The target is FliS, a bacterial chaperone that escorts flagellin before its export. The site spans several of its helices and the loops between them, mixing nonpolar patches with charged side chains. The binder is a 90-residue miniprotein with four helices.

Target sequence: MSQNKFGAAAYQSINAEGSIESADQHKLVEMLYSGAITKINQARSHMEMNNTLNKGKTIGEAISIIEELRRTLNMEEGGELAVNLHDLYEYMKTRLLQANLKNDSEMLDEVKRLISTLLDGWNNIPESTRKEFSA

Starting binder: LKKLGEDDSDVVDEIANKIKDYFKLVAGDDSDDDEDSRKKAFKFIISALKENDKETVKRILKLWKKFFGDDDDDSDEFKESLDFLKSLLQ

Backbone model:
């Protein structure tokens, strides 16, 4: 039982191989989801106030954040999950464009609900699962 | 256009459910004690993402400052996000 008195050295080795990068990747995606929701909320408020210019601006910002989520996908190695996420992100961007053109808050609410479902599932991954098992 | 609008709501729901199923596998929802299965599922989820290289982090940092930084609503969330992104560049 007498192990790593300085477990930091063993964890640093695991970090160099990517277990901290995996946890950082998880946090990065969480940030992108949360930011997109914030911009959709702002867009909805601008739509309610008939602020067409800022509605378009904040919808465009939400689309840009969803585009960064799509950029994070590894289509070569991510298999069906990456394809499914890709298709979902493309749908969201199209719906946001349509929401802007049609001034339709229901389409904003739909996209927010989809992102919130993903974020809820993403945040339910336990921290212990995010760690690498080395031995 | 029409594929994405009115006919695609069922497809969107199917896609969302498939993604939830992948997350469910990782979360160990059924208390399956198959440690190899959970580790494999987590690696699969991570492999669907590109690693956070510095170019990507720099792009996201610039975007965050532009989209969230000029409002006087500089919440603790915004500051924490900036600190996190900057830490990835160090």

All structures and binding effects here are computed estimates that experiments would have to confirm. Changed residues always belong to the binder, and the partners they touch belong to the target.

## Trial 1: positions 19, 39, 50

Ile19Phe alters a helix 1 contact with Leu81 and Leu118, Lys39Trp a marginal one with Phe133, and Lys50Tyr a loop residue whose backbone hydrogen-bonds to Gln25 and Thr72. Predicted affinity holds steady, and the starting design remains the current lead. The pose shifts, and Tyr50 trades those bonds for one to Tyr89 and packing against Trp122, perhaps an even exchange.

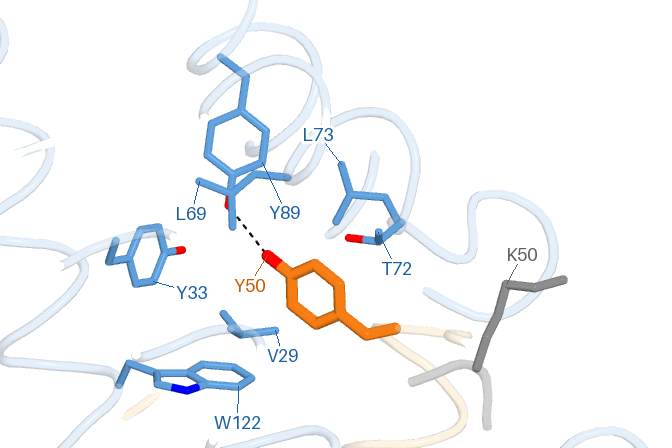
Lys50Tyr near Thr72, Tyr89 and Trp122, with the old binder overlaid on the new pose (old side chain gray, new orange, target blue). Dashes in these pictures mark polar contacts in a single prediction; the text counts only contacts that most of the models share.

## Trial 2: positions 1, 22, 84

Leu1Arg changes the lightly engaged terminus, Tyr22Trp a hydrogen-bond partner of Glu80, and Phe84Asp a helix 4 ring against Leu28 and Met31. The variant comes out behind in the prediction. Arg1 and Asp84 form salt bridges with Asp87 and Lys27, which apparently cannot repay the lost hydrogen bond and nonpolar packing.

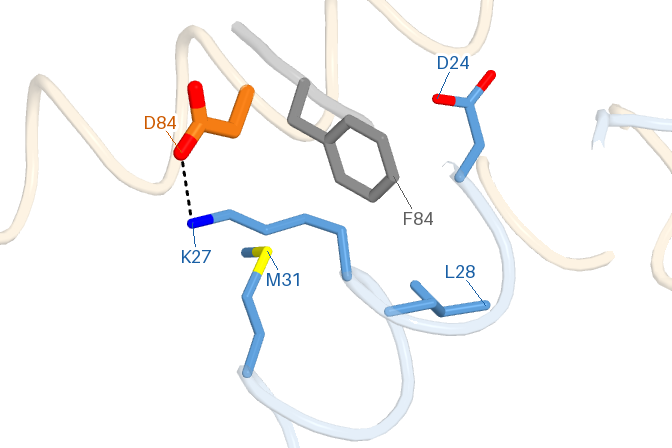
Phe84Asp beside target Lys27, Leu28 and Met31.

## Trial 3: positions 23, 49, 64

Phe23Ser and Leu49Thr replace side chains touching Trp122, while Trp64Ile replaces a helix 3 ring lying on Met31, Leu32, Gly35 and Ile65. Predicted affinity falls sharply. Thr49 hydrogen-bonds to Gln25, but Ser23 and Ile64 lose steady contact. Glycine leaves room on a helix surface, and these smaller residues probably fail to fill the hollows at target Gly121 and Gly35.

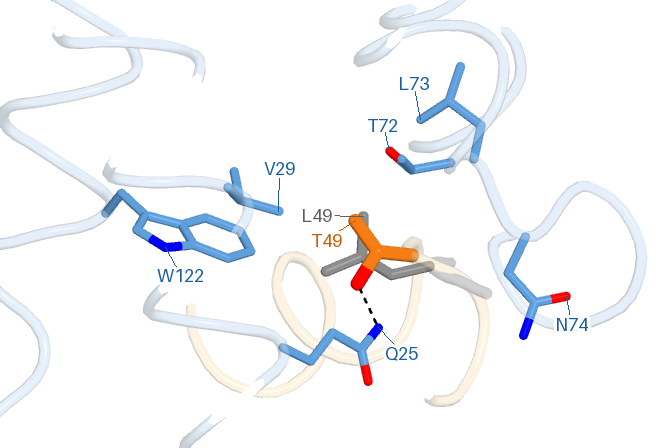
Leu49Thr near target Gln25 and Trp122.

## Trial 4: positions 48, 49, 88

Ala48Asn changes the end of helix 2, which touches Leu81 and Ala82 and bonds to the Asn74 backbone. Leu49Met alters the Trp122 contact, and Leu88Tyr one with Asp24. This is expected to be a weaker binder. Asn48 loses both bond and packing, suggesting a cramped spot, and Met49 leaves Trp122.

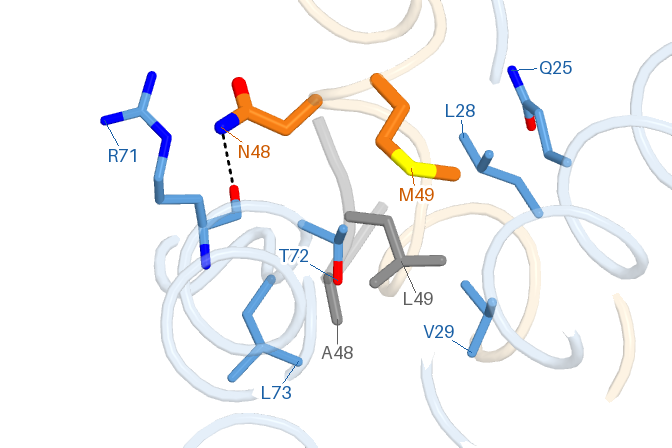
Ala48Asn and Leu49Met near target Gln25, Leu28 and Thr72, with the old binder overlaid.

## Trial 5: positions 20, 49, 52

Lys20Ile changes a contact with Thr117, Leu49Phe the loop residue against Gln25 and Trp122, and Asn52Val one that only brushes Leu28. Predicted affinity rises, and all three changes enter the current lead. Phe49 spreads across Val29, Leu73, Leu85 and Trp122, Val52 settles on Leu28, and binder Ile20 adds Leu118. Burying more nonpolar surface probably helps, though no change is tested alone.

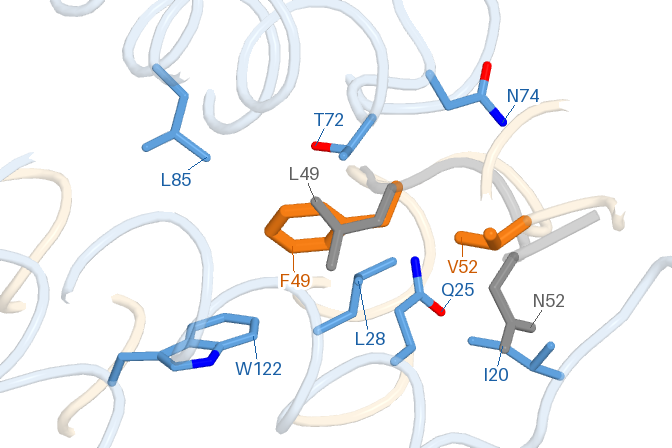
Leu49Phe and Asn52Val among target Leu28, Thr72 and Trp122.

## Trial 6: positions 42, 59, 84

Phe42Gln removes a helix 2 ring from Thr129 and Phe133, Arg59Asn a salt bridge to Glu68, and Phe84Gln packing on Leu28. The prediction is about level, so the current lead stays. Gln42 hydrogen-bonds to Thr129 and Phe49 reaches Phe133, possibly offsetting the faded contacts at 59 and 84.

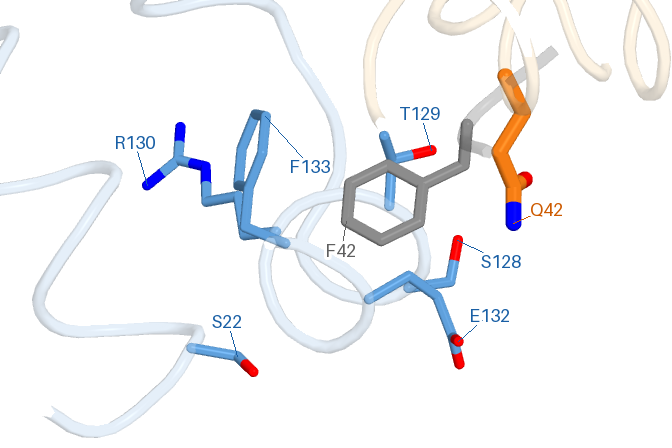
Phe42Gln beside target Thr129 and Phe133.

## Trial 7: positions 12, 44, 67

Val12Glu and Phe44Glu put charges where side chains touched Leu114 and Leu81, respectively. Phe67Met replaces a ring along Glu61, Ser64 and Ile65. The design comes out behind in the prediction. Met67 keeps most contacts, but the glutamates largely leave those leucines, which offer a charge no compensation for shedding water.

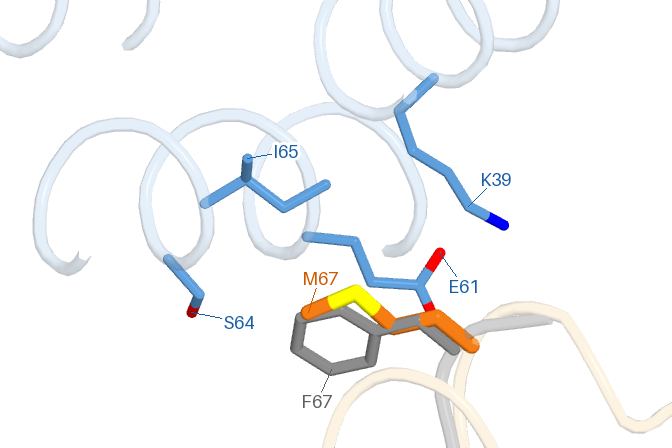
Phe67Met beside target Glu61, Ser64 and Ile65.

## Trial 8: positions 16, 39, 42

Ala16Leu enlarges a helix 1 residue just short of Leu88 and Leu114, Lys39Leu alters one grazing Glu132, and Phe42Gln again replaces the ring on Thr129 and Phe133. The result is expected to be a stronger binder and becomes the current lead. Leu16 packs against target Leu88, Thr117 and Leu118, plausibly filling a gap. Gln42 bonds to Thr129, while binder Ile45 and Phe49 take up Phe133. Leu39 makes no lasting contact.

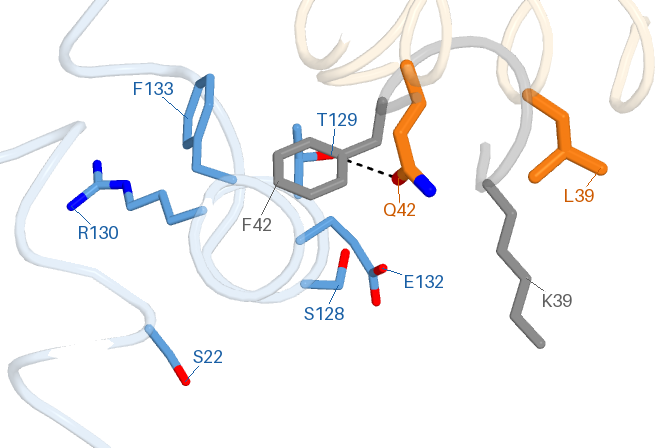
Phe42Gln and Lys39Leu near target Thr129, Glu132 and Phe133.

## Trial 9: positions 15, 44, 64

Ile15Val trims a contact with Asn84, Phe44Tyr alters a ring now barely reaching Leu81, and Trp64Met replaces the ring over Gly35. Predicted affinity falls. Positions 15 and 44 behave as before, but Met64 loses its hold, making the missing tryptophan the likeliest cause.

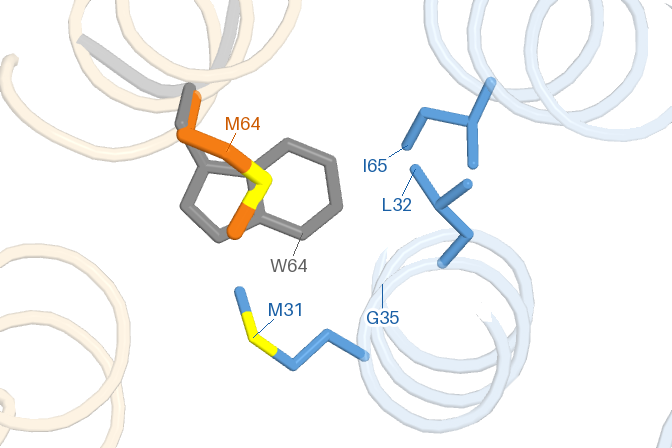
Trp64Met beside target Met31, Leu32, Gly35 and Ile65.

## Trial 10: positions 42, 49, 67

Gln42Phe reverses the change at Thr129, Phe49Leu shrinks the residue against Leu73, Trp122 and Phe133, and Phe67Leu shrinks the one along Ser64. A weaker binder is expected. Phe42 regains its packing, but Leu49 loses Leu73 and Phe133, and Leu67 loses Ser64. Leucine may underfill the pocket around position 49.

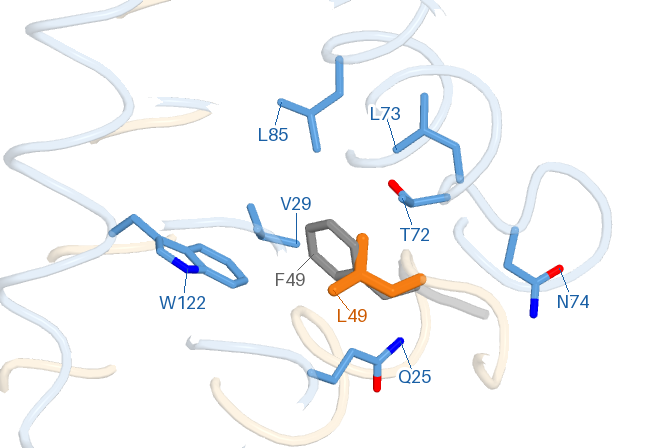
Phe49Leu near target Gln25, Leu73 and Trp122.

## Trial 11: positions 44, 64, 67

Phe44Tyr, at the edge of Leu81, joins Trp64Met and Phe67Leu, which replace rings sharing Ile65. This combination comes out behind in the prediction. Leu67 still touches Ile65, whereas Met64 again disengages, suggesting that a flexible chain cannot replace tryptophan's broad face.

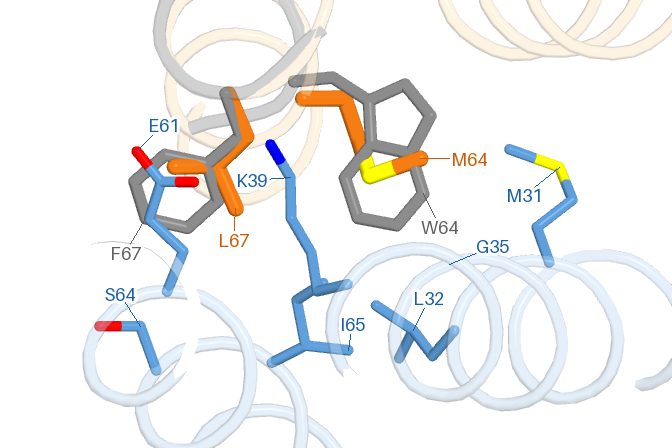
Phe67Leu and Trp64Met near target Gly35, Glu61 and Ile65.

## Trial 12: positions 13, 20, 59

Asp13Leu and Arg59Gln remove salt bridges to Arg113 and Glu68, and Ile20Thr alters packing on Thr117 and Leu118. Predicted affinity barely moves, leaving the current lead in place. Leu13 and Thr20 contribute little contact, while Gln59 hydrogen-bonds to Arg71. Relieving repulsion between the two arginines may balance the losses.

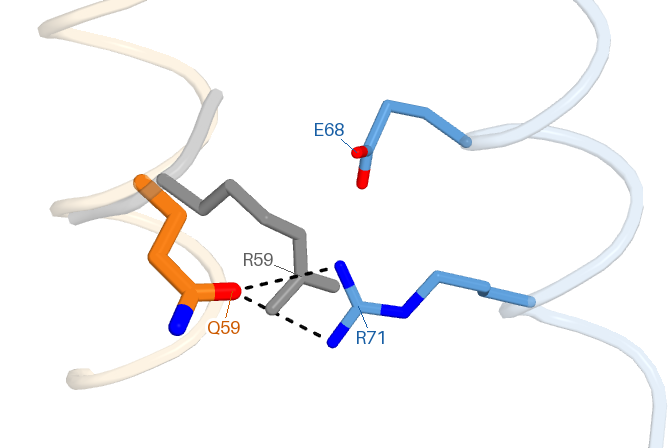
Arg59Gln beside target Glu68 and Arg71.

## Trial 13: positions 18, 27, 67

Lys18His changes a salt bridge to Glu80, Ala27Ser a faint contact with Pro126, and Phe67Gly removes the ring on Ile65. The prediction is essentially unchanged, and nothing is carried forward. His18 loses the bridge. Gly67 keeps its backbone bond to target Lys39, and binder Leu63 picks up Ser64 and Ile65, which may make the ring dispensable.

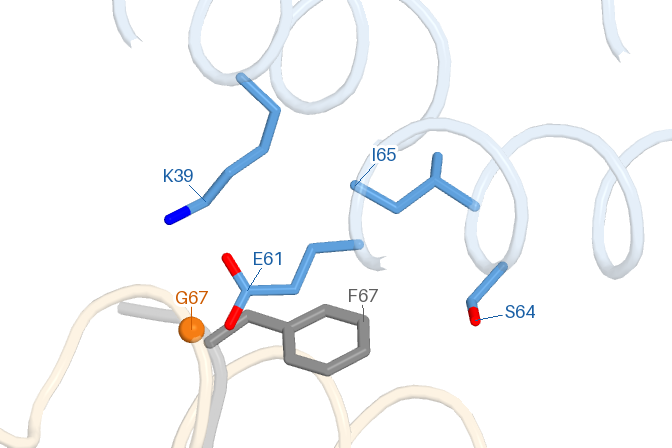
Phe67Gly near target Lys39, Ser64 and Ile65.

## Trial 14: positions 19, 52, 67

Ile19His changes a residue nestled among Leu81, Leu85 and Leu118, Val52Phe one on Gln25 and Leu28, and Phe67Asp the ring beside Glu61. This is expected to be a much weaker binder. Although Phe52 gains contacts, His19 leaves those leucines and Asp67 faces the like-charged Glu61. Lost nonpolar packing and repulsion probably combine.

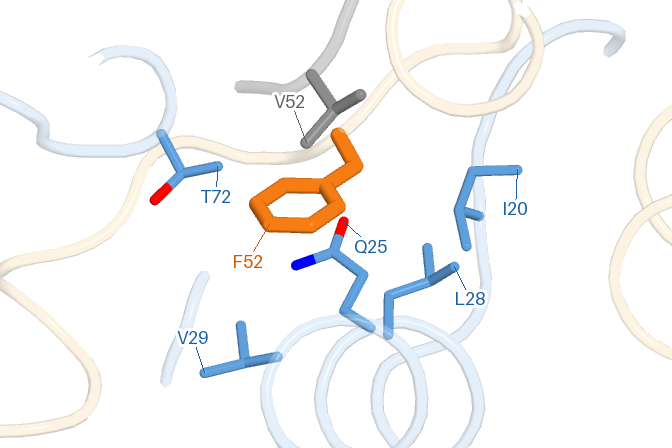
Val52Phe among target Gln25, Leu28, Val29 and Thr72.

## Trial 15: positions 46, 50, 85

Ile46Leu alters packing on Thr129 and Phe133, Lys50Tyr the loop's bonds to Gln25 and Thr72, and Leu85Ile a contact with Met31. Predicted affinity falls. Ile85 keeps its partner, but Leu46 disengages. Tyr50 loses the backbone bonds without the Tyr89 bond seen in trial 1, perhaps explaining the different result.

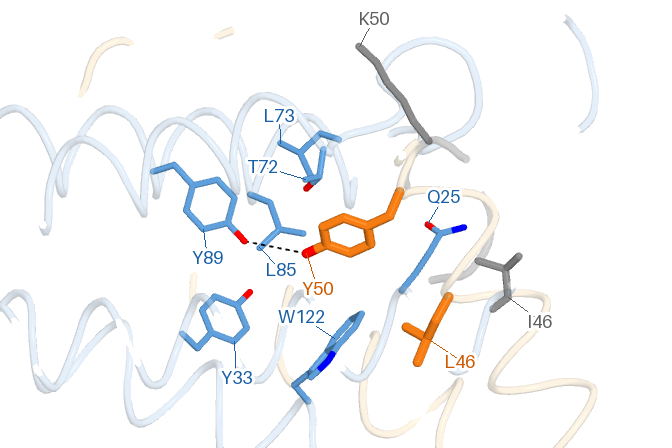
Lys50Tyr and Ile46Leu, with target Gln25, Thr72, Leu73 and Tyr89.

## Trial 16: positions 12, 45, 59

Val12Arg changes a contact with Tyr91 and Leu114, Ile45Tyr one with Leu81 and Phe133, and Arg59Gln the Glu68 salt bridge. The variant comes out behind in the prediction. Arg12 adds a bridge to Glu110, and Gln59 barely engages. Tyr45 leaves its old partners for His26, Trp122 and Ile125, possibly fitting less well, though the contacts give no clear explanation.

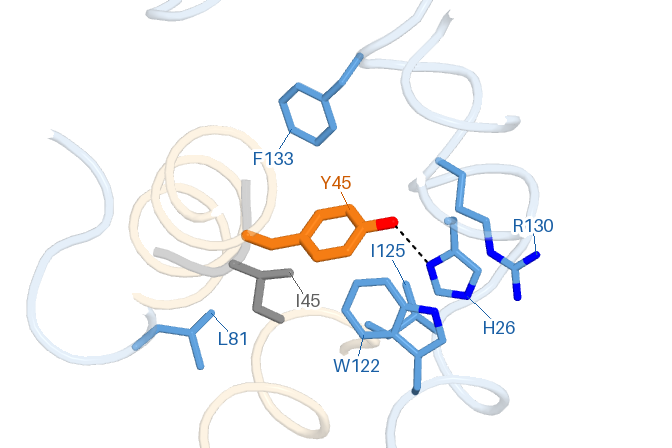
Ile45Tyr near target His26, Leu81, Trp122 and Phe133.

## Trial 17: positions 18, 20, 48

Lys18Met removes the Glu80 salt bridge, Ile20Asn alters packing on Leu118, and Ala48Ser changes the residue against Leu81 and Ala82. Predicted affinity is about the same, and the current lead stands. Met18 and Asn20 barely reach the target. Ser48 keeps its packing and Asn74 bond, probably because it is small.

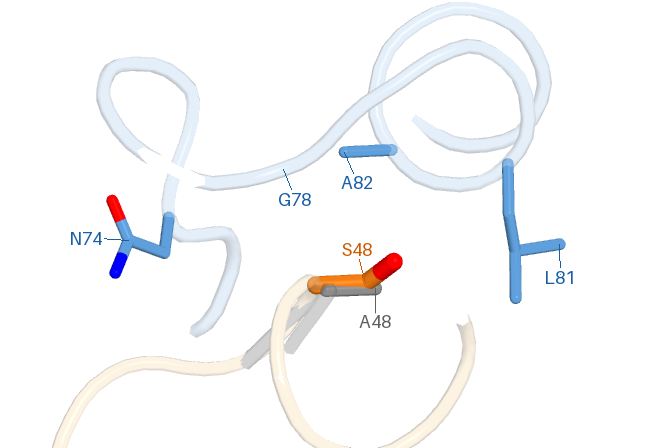
Ala48Ser beside target Asn74, Leu81 and Ala82.

## Trial 18: positions 49, 59, 67

Phe49His changes the ring against Trp122 and Phe133, Arg59Leu the Glu68 salt bridge, and Phe67Asn the Ile65 contact. The expectation is a weaker binder. Leu59 still touches Glu68, but Asn67 disengages. His49 bonds to Tyr89 and abandons both aromatic partners, so this pocket may prefer a nonpolar ring.

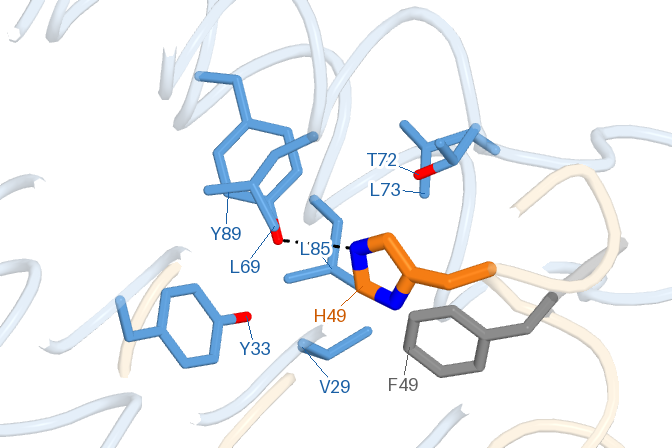
Phe49His near target Val29, Leu73 and Tyr89.

## Trial 19: positions 1, 23, 49

Leu1Tyr alters a terminus now resting on Met75 and Val83, while Phe23Leu and Phe49Ile replace rings touching Trp122. Predicted affinity falls. Leu23 keeps its partners, but Tyr1 disengages and Ile49 loses Thr72, Leu73 and Phe133, again suggesting an underfilled pocket.

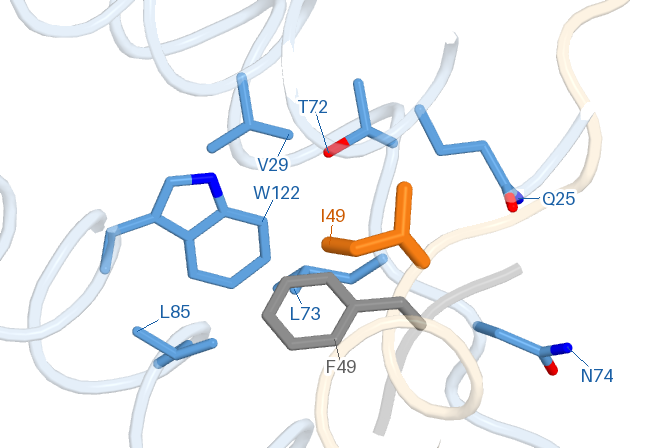
Phe49Ile near target Val29, Leu73 and Trp122.

## What FliS wants from a binder

The best design comes from trial 8 and carries Ala16Leu, Lys20Ile, Lys39Leu, Phe42Gln, Leu49Phe and Asn52Val. It is expected to bind far more strongly than the start, with a confidently modelled interface.

Final binder: LKKLGEDDSDVVDEILNKIIDYFKLVAGDDSDDDEDSRLKAQKFIISAFKEVDKETVKRILKLWKKFFGDDDDDSDEFKESLDFLKSLLQ

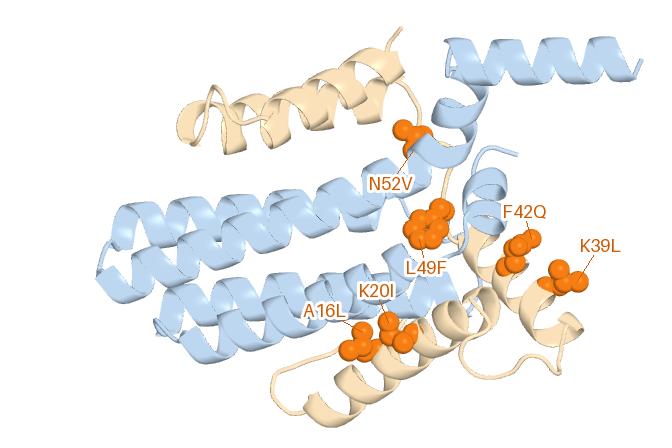
The final complex, with the target pale blue, the binder pale orange and changed side chains as orange spheres.

Because changes came in groups, each position's role is inferred. The predictions favor nonpolar packing in three areas. Helix 1 covers the target's leucines and Gly121 with Leu16, a hydrophobic residue at 19 and Phe23. The middle loop sets Phe49 against Leu73 and Trp122, with Val52 on Leu28. Helix 3 lays Trp64 over Gly35.

They also favor a small residue at 48, preserved backbone bonds to target Asn74 and Thr72, and isoleucines at 45 and 46 beside Gln42. Binder positions 13, 18, 20 and 59 appear forgiving, and their salt bridges, where present, seem optional. The predictions argue against shrinking Phe49 or Trp64, placing polar groups against the leucine patches, and setting an acid beside target Glu61.